# Side-chain changes in a minibinder against threonylcarbamoyl-AMP synthase

The starting design was a 68-residue minibinder modelled against threonylcarbamoyl-AMP synthase from Gammaproteobacteria. All structures and outcomes described here were computed, and none was measured experimentally.

Target sequence: MHGSWRVRQVARVLRAGGVIAYPTEAVWGLGCDPWNEAAVRRLLALKGRPQEKGLILVAADIGQFDFLLHDLPPAWRERLAGSWPGPNTWLVPHRHRLPAWITGRHASVALRVSDHPRVRALCSLAGPLVSTSANPAGHPAARSRLRVEQYFPRRLDAVLGGALGGRRNPSLIRDLASGQVIRPA

Starting binder sequence: GYEFDFDDDEGGDIMRYLVNSVRRSPSPEVDALKARQAAARTPEEAWRLFEQALEVYYRDRMEEERRQ

Modelled complex:
């Protein structure tokens, strides 16, 4: 469960183009509005991450991805729905329906519908979010709020408190086109 | 490499998987793009042509799935 007032406050920061940190299933994440180019560029700069590498999107429910998913083959939509919400990240063809600052140079985009209460609460209020580990490139993922603050002192617009979801590792990676696991959890 | 916010080892595994996916399911259009990729003069051009081949691969897989 989330503090309703604080989640609403952080959601307003996201809608205003802020970059935030928040707890996820295994590690702390950085997030922003994926359709706000300035916010995404600032998030990439905080990480020292080139745009070409692409970013992950997270949502509270599969319907928030309908713009990508509604006209995919029924069997593919069933694969997604059967695994979500949950610790499954799927590589999905974006078919140019996302901006380049999200997809980078890739023909696919990584998507997840999270079962983490904080992630779901934020996305329910703000829509799909960029999700990336809360660390500069080349450094270990942050597993505590303290580490997030050490990595990004006074450089984030908000930090949503809460516990990690209890998983040791990030989500399983799966390919939608084949249904196969690329990387186990 | 082909990375989505994964460490370098994970990005390499994803890249190898996607290269193999394109190879396993060739078509005339994918084969033409792979030939152009092999003739590419820069690494950036080679990557662009690979991603175009992957787009065709995804389109072909969607068409195949709809026929079933």
């Amino acid at each position: 469960m989330h503090g309703s007032w604080r989640v609403r406050q952080v959601a307003r920061v996201l809608r205003a183009g802020g970059v935030i940190a928040y707890p996820t299933e295994a590690v702390w994440g950085l997030g922003c509005d994926p359709w706000n180019e300035a916010a995404v560029r600032r998030l990439l700069a905080l990480k020292g991450r080139p745009q070409e590498k692409g970013l992950i999107l997270v949502a509270a429910d599969i319907g928030q991805f309908d713009f990508l998913l509604h006209d995919l083959p029924p069997a593919w939509r069933e694969r997604l729905a059967g695994s979500w919400p949950g610790p499954n990240t799927w590589l999905v063809p974006h078919r140019h329906r996302l901006p380049a600052w999200i997809t980078g140079r890739h023909a696919s985009v990584a998507l997840r519908v999270s079962d983490h209460p904080r992630v779901r609460a934020l996305c329910s209020l703000a829509g799909p979010l960029v999700s990336t580990s809360a660390n500069p490139a080349g450094h270990p993922a942050a597993r505590s709020r303290l580490r997030v603050e050490q990595y990004f002192p006074r450089r984030l617009d908000a930090v949503l408190g809460g516990a990690l979801g209890g998983r040791r590792n990030p989500s399983l990676i799966r390919d939608l086109a084949s249904g196969q696991v690329i990387r186990p959890a | 490499g082909y990375e989505f916010d994964f460490d370098d080892d994970e990005g390499g595994d994803i890249m190898r998987y996607l290269v193999n996916s394109v190879r396993r399911s060739p078509s005339p259009e994918v084969d033409a793009l792979k030939a152009r990729q092999a003739a590419a003069r820069t690494p950036e051009e080679a990557w662009r042509l690979f991603e175009q081949a992957l787009e065709v691969y995804y389109r072909d897989r969607m068409e195949e799935e709809r026929r079933q």

The binder's N-terminal loop lay across the target's Lys53, Ile56, His106 and Thr132. Helix 1 met target strand residues Ile173, Asp175 and Ile182, while helix 3 ran from the target's Arg105 and Ala107 to Pro73 and Trp76. Each trial was made from, and compared with, the best design so far, called the incumbent.

1. E51D with Y57W, both in helix 3, ranked far lower. Glu51 had rested against the target's Arg105 and His106 and hydrogen-bonded to the Ala107 backbone. Aspartate, one carbon shorter, hardly reached them. Trp57 made fuller contact with target Ala177 than tyrosine had, but the binder shifted, and neither change could be blamed alone.

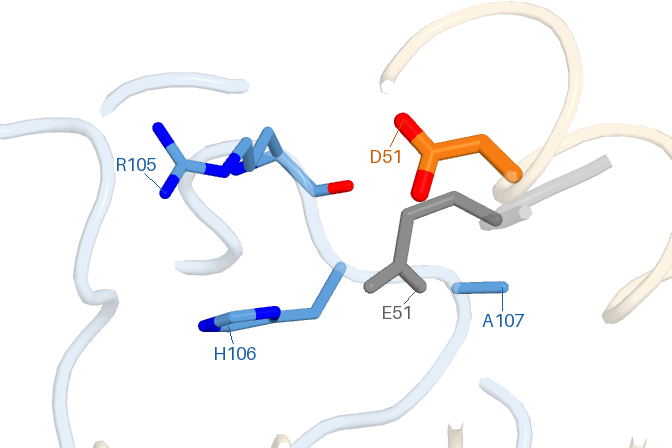
E51D beside target Arg105, His106 and Ala107, with the old side chain gray, the new one orange and target residues blue. These views use one predicted model apiece and draw its polar contacts as dashes; the text counts only contacts that most of the models share.

2. F4A with E55R gave a predicted loss. Phe4, in the loop, had nestled among the target's Leu91, His106, Ser108, Val109 and Ala110, whereas alanine only grazed Ser133 in a shifted pose. In helix 3, Arg55 kept glutamate's hydrogen bond to target His96, making removal of the ring the likelier cause.

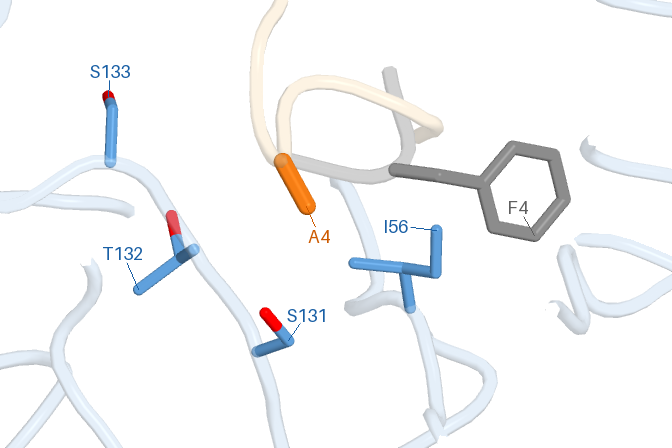
F4A near target Ile56, Ser131, Thr132 and Ser133, with the old binder laid onto the new pose.

3. E51Q with Y58G ranked far worse, and the binder could not be placed reliably. Glutamine removed Glu51's charge, while glycine removed a ring that had covered the target's Pro93, Ala107, Ser108 and Ala177. Glycine may also have loosened helix 3.

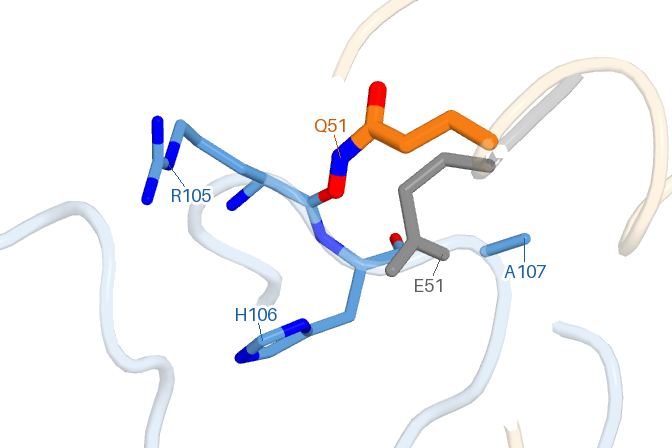
E51Q with target Arg105, His106 and Ala107.

4. Y17D with E65G was expected to reduce affinity. Tyr17, in helix 1, had hydrogen-bonded to the target's Asp175 and Ser178 and leaned on Ile182. The shorter aspartate only brushed Gln180, and its charge probably suited the neighborhood of Asp175 poorly. In helix 3, Gly65 gave up nearly all of glutamate's contact with target Pro73, Ala75 and Trp76, and the pose moved.

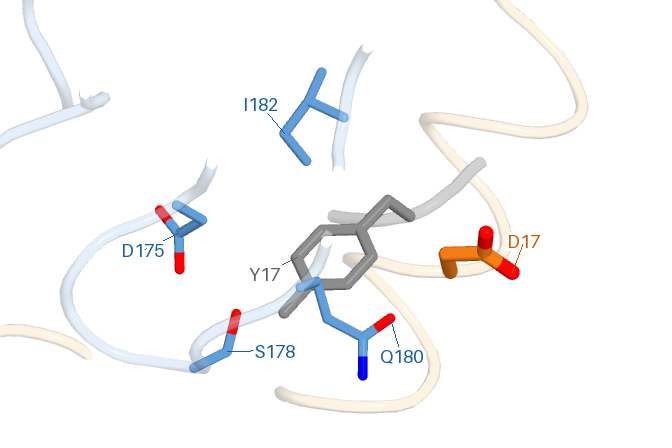
Y17D with target Asp175, Ser178, Gln180 and Ile182.

5. Y57W with R61F produced a large predicted loss. Arg61 had lain against the target's Trp76 and Ala177, which Tyr57 also skimmed. Bulky rings one helical turn apart may have crowded this spot, but no dependable pose emerged to show it.

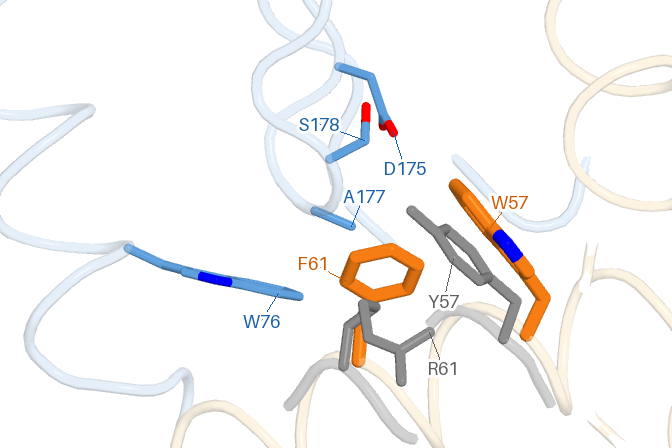
R61F and Y57W with target Trp76, Asp175, Ala177 and Ser178.

6. Y2F with E55G ranked lower. Tyr2 had touched the target's His106 and hydrogen-bonded to Ser108; phenylalanine, lacking the hydroxyl, made no lasting contact. Gly55 lost the bond to target His96 and most of the contact with Ala107. Either lost hydrogen bond could have mattered.

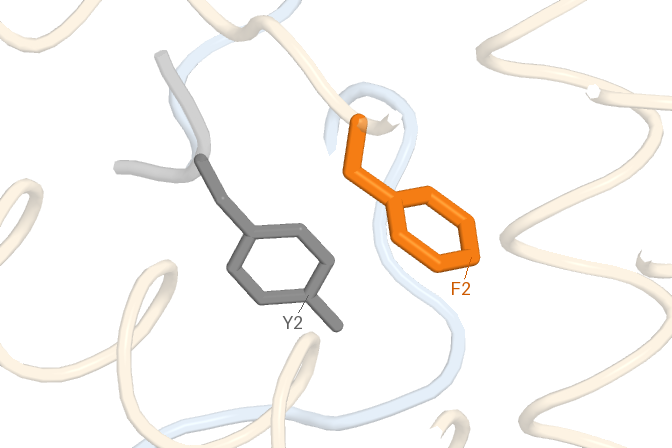
Y2F, with the old binder laid onto the new pose and no target residue close enough to draw.

7. The loop changes E3K and D5W ranked worse. Glu3 had formed a salt bridge with the target's Lys53, and Asp5 had hydrogen-bonded to Thr132 and the Ser133 backbone. Neither replacement held on to the target, plausibly because lysine reversed the charge and tryptophan fitted a small polar site badly. The binder moved, and its Asp7 and Asp9 paired with Lys53 instead.

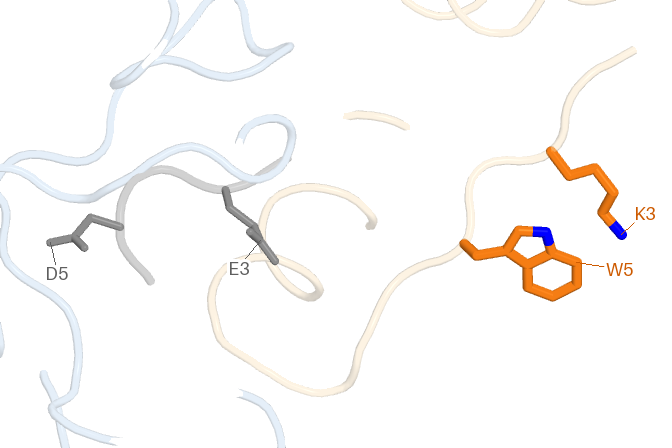
D5W and E3K, with the old binder laid onto the new pose and no target residue within drawing range.

8. E3F with G11S was expected to enhance affinity. Position 3 traded its salt bridge with the target's Lys53 for ring contact with His106, and the binder's Phe4 additionally reached target Leu55. Position 11 made no persistent contact before or after, though serine may have steadied helix 1. Both changes were carried forward in the new incumbent.

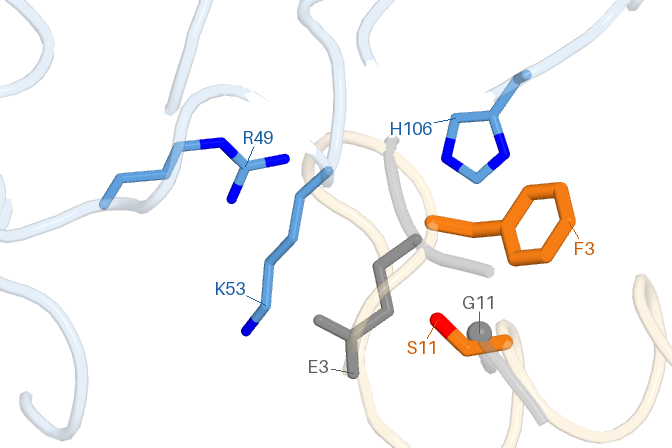
E3F and G11S with target Arg49, Lys53 and His106.

9. F6L with Y17M brought a predicted loss. In the loop, Phe6 had touched the target's Ile56 and Ile173, but the smaller leucine reached only Ile173. Met17 preserved tyrosine's close fit against target Asp175, Gln180 and Ile182 without its hydrogen bonds to Asp175 and Ser178, suggesting that filling this space might not be enough.

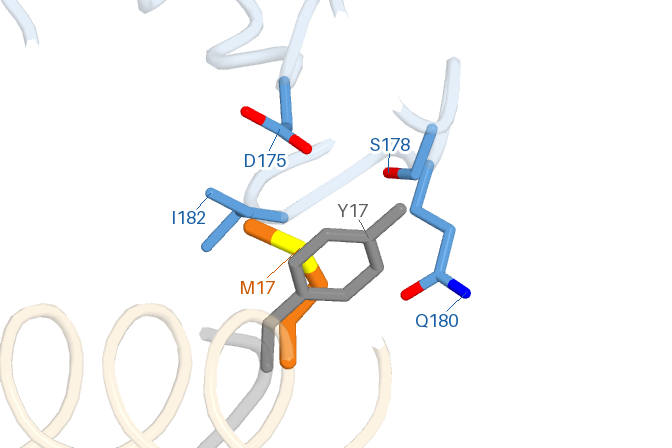
Y17M with target Asp175, Ser178, Gln180 and Ile182.

10. Y17H with W47Y ranked higher. Histidine, also a polar ring, retained tyrosine's contacts, including the hydrogen bonds to the target's Asp175 and Ser178. In helix 3, Trp47 had made no stable contact in the incumbent, whereas Tyr47 lay against target Arg105 and hydrogen-bonded to His106. The binder's Ile14 also reached target Leu91. These additions could explain the gain, and both changes passed into the new incumbent.

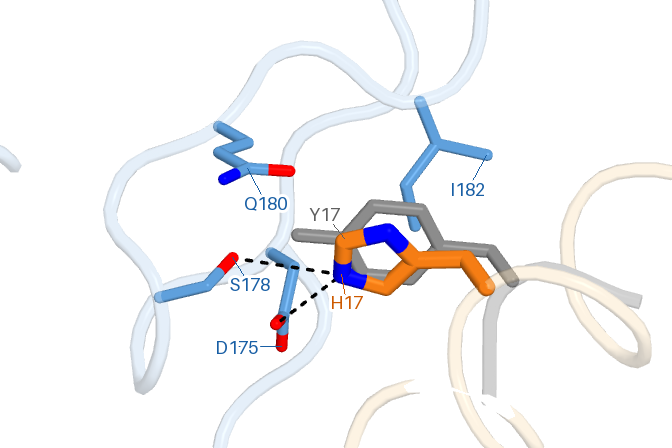
Y17H with target Asp175, Ser178, Gln180 and Ile182.

11. F3E with N20R ranked lower. The restored glutamate lost phenylalanine's contact with the target's His106 and did not recover the salt bridge to Lys53. The binder's Phe4 lost its backbone hydrogen bonds to target Arg49 and Lys53, suggesting a less securely seated loop. Position 20, in helix 1, had no sustained contact in either form.

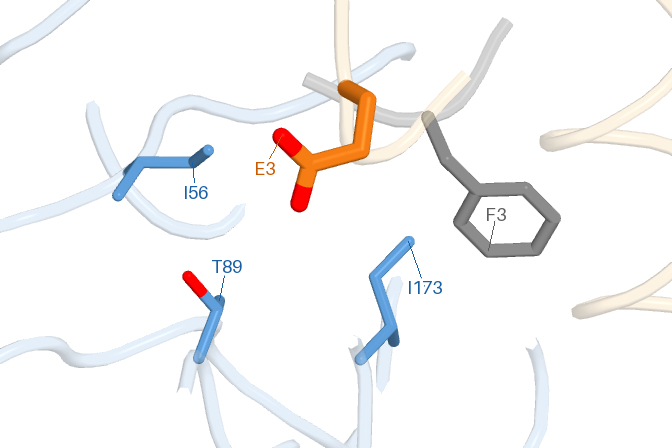
F3E near target Ile56, Thr89 and Ile173, with the old binder laid onto the new pose.

12. V19Y with N20R was expected to reduce affinity. Neither helix 1 position engaged the target before or after, so direct contacts did not explain the result. The effect may have been indirect, since the binder's Asp9 and His17 lost hydrogen bonds to target Arg183 and Ser178, respectively.

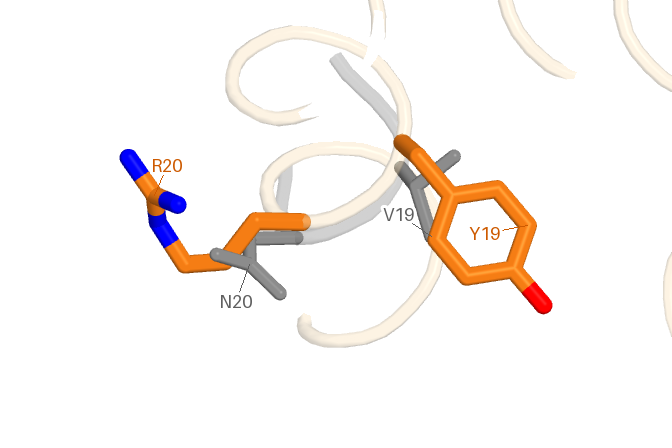
V19Y and N20R, with no target residue near enough to draw.

13. F3R with R66L ranked worse. Arg3 failed to keep the ring's contact with the target's His106, perhaps because a positive charge was unwelcome near Arg49 and Lys53. In helix 3, Leu66 still touched target Pro73 but could not replace arginine's hydrogen bond to the Asp71 backbone. The pose shifted, and the binder's Phe4 lost its backbone bonds.

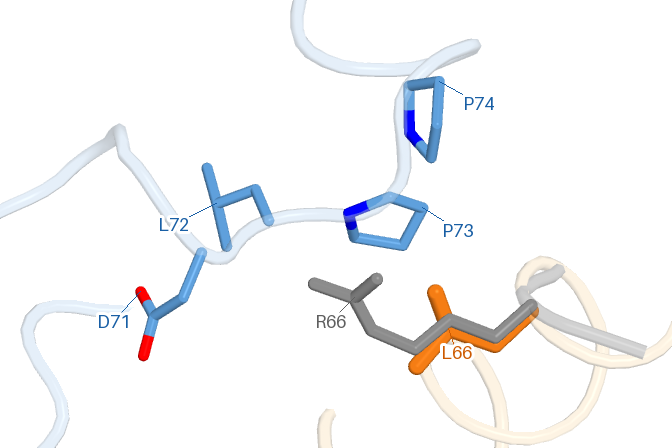
R66L with target Asp71, Leu72, Pro73 and Pro74.

14. E10D with I14Y, both in helix 1, gave a large predicted loss. Glu10 had reached the target's Ile173 and Arg183, and the shorter aspartate held neither. Tyr14 kept isoleucine's contacts with target Leu91 and Ile182 but lost Ile173, possibly because it was too large for this hydrophobic patch. The binder's Phe4 also lost part of its hold.

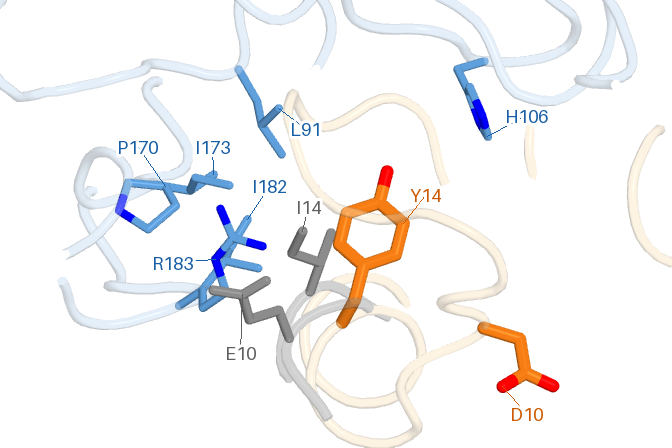
I14Y and E10D with target Leu91, His106, Pro170, Ile173, Ile182 and Arg183.

15. D5S with L54N ranked far lower. In the incumbent, Asp5 had formed a salt bridge with the target's Arg49 besides its bonds to Thr132 and Ser133; neutral serine kept none of these. In helix 3, polar Asn54 largely lost leucine's contact with target Ala107. The binder shifted and its Phe3 left target His106, consistent with two anchors weakening together.

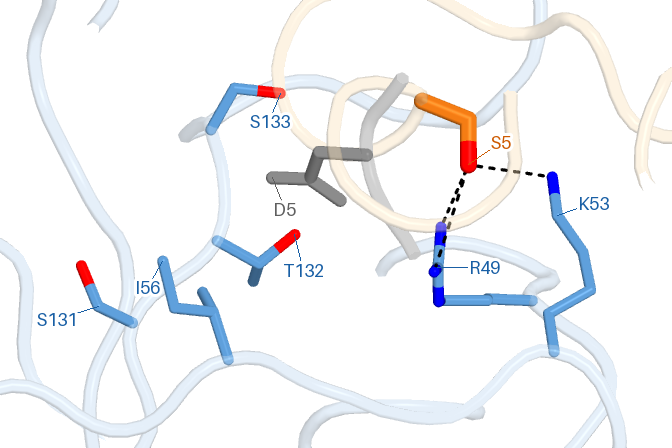
D5S with target Arg49, Lys53, Ile56, Ser131, Thr132 and Ser133.

16. Y2P with E65R ranked far worse. Tyr2 had made a backbone hydrogen bond to the target's His106, while proline, which restricts the backbone and lacks an amide hydrogen, only grazed Lys53. Arg65 kept target Pro73 and Trp76 but lost Ala75. The pose moved and the binder's Phe4 slipped from target Gly54, Leu55 and Val109, so disruption of the loop was a plausible cause.

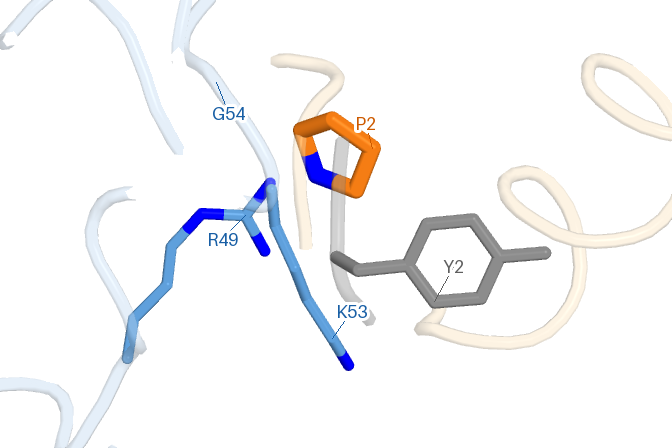
Y2P near target Arg49, Lys53 and Gly54, with the old binder laid onto the new pose.

The best design overall came from trial 10 and carried E3F, G11S, Y17H and W47Y. It ranked far better than the start, and its interface was predicted with confidence.

Final binder sequence: GYFFDFDDDESGDIMRHLVNSVRRSPSPEVDALKARQAAARTPEEAYRLFEQALEVYYRDRMEEERRQ

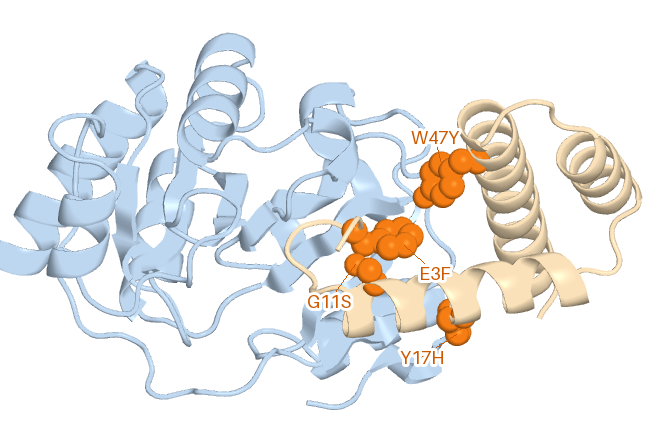
The final complex, with the target pale blue, the binder pale orange and the side chains differing from the start as orange spheres.

Because changes came in pairs, the preferences at single positions remained inferences. In the binder's loop, the predictions favored Tyr2 and an aromatic residue at 3 beside the target's His106, Phe4 against Leu55, Ile56 and Val109, Asp5 facing Arg49 and Thr132, and Phe6 against Ile173. In helix 1, they favored glutamate's reach at 10, a branched hydrophobic side chain at 14, and a hydrogen-bonding ring at 17 for target Asp175 and Ser178. In helix 3, they favored Tyr47, Glu51, Leu54 and Tyr58 along target residues Arg105 to Ser108, a hydrogen-bonding partner for His96 at 55, and Arg61, Glu65 and Arg66 along the surface from Asp71 to Trp76. They argued against shortening these side chains or replacing them with glycine, and against proline at 2, charge at 3, and added bulk at 5, 14, 57 or 61.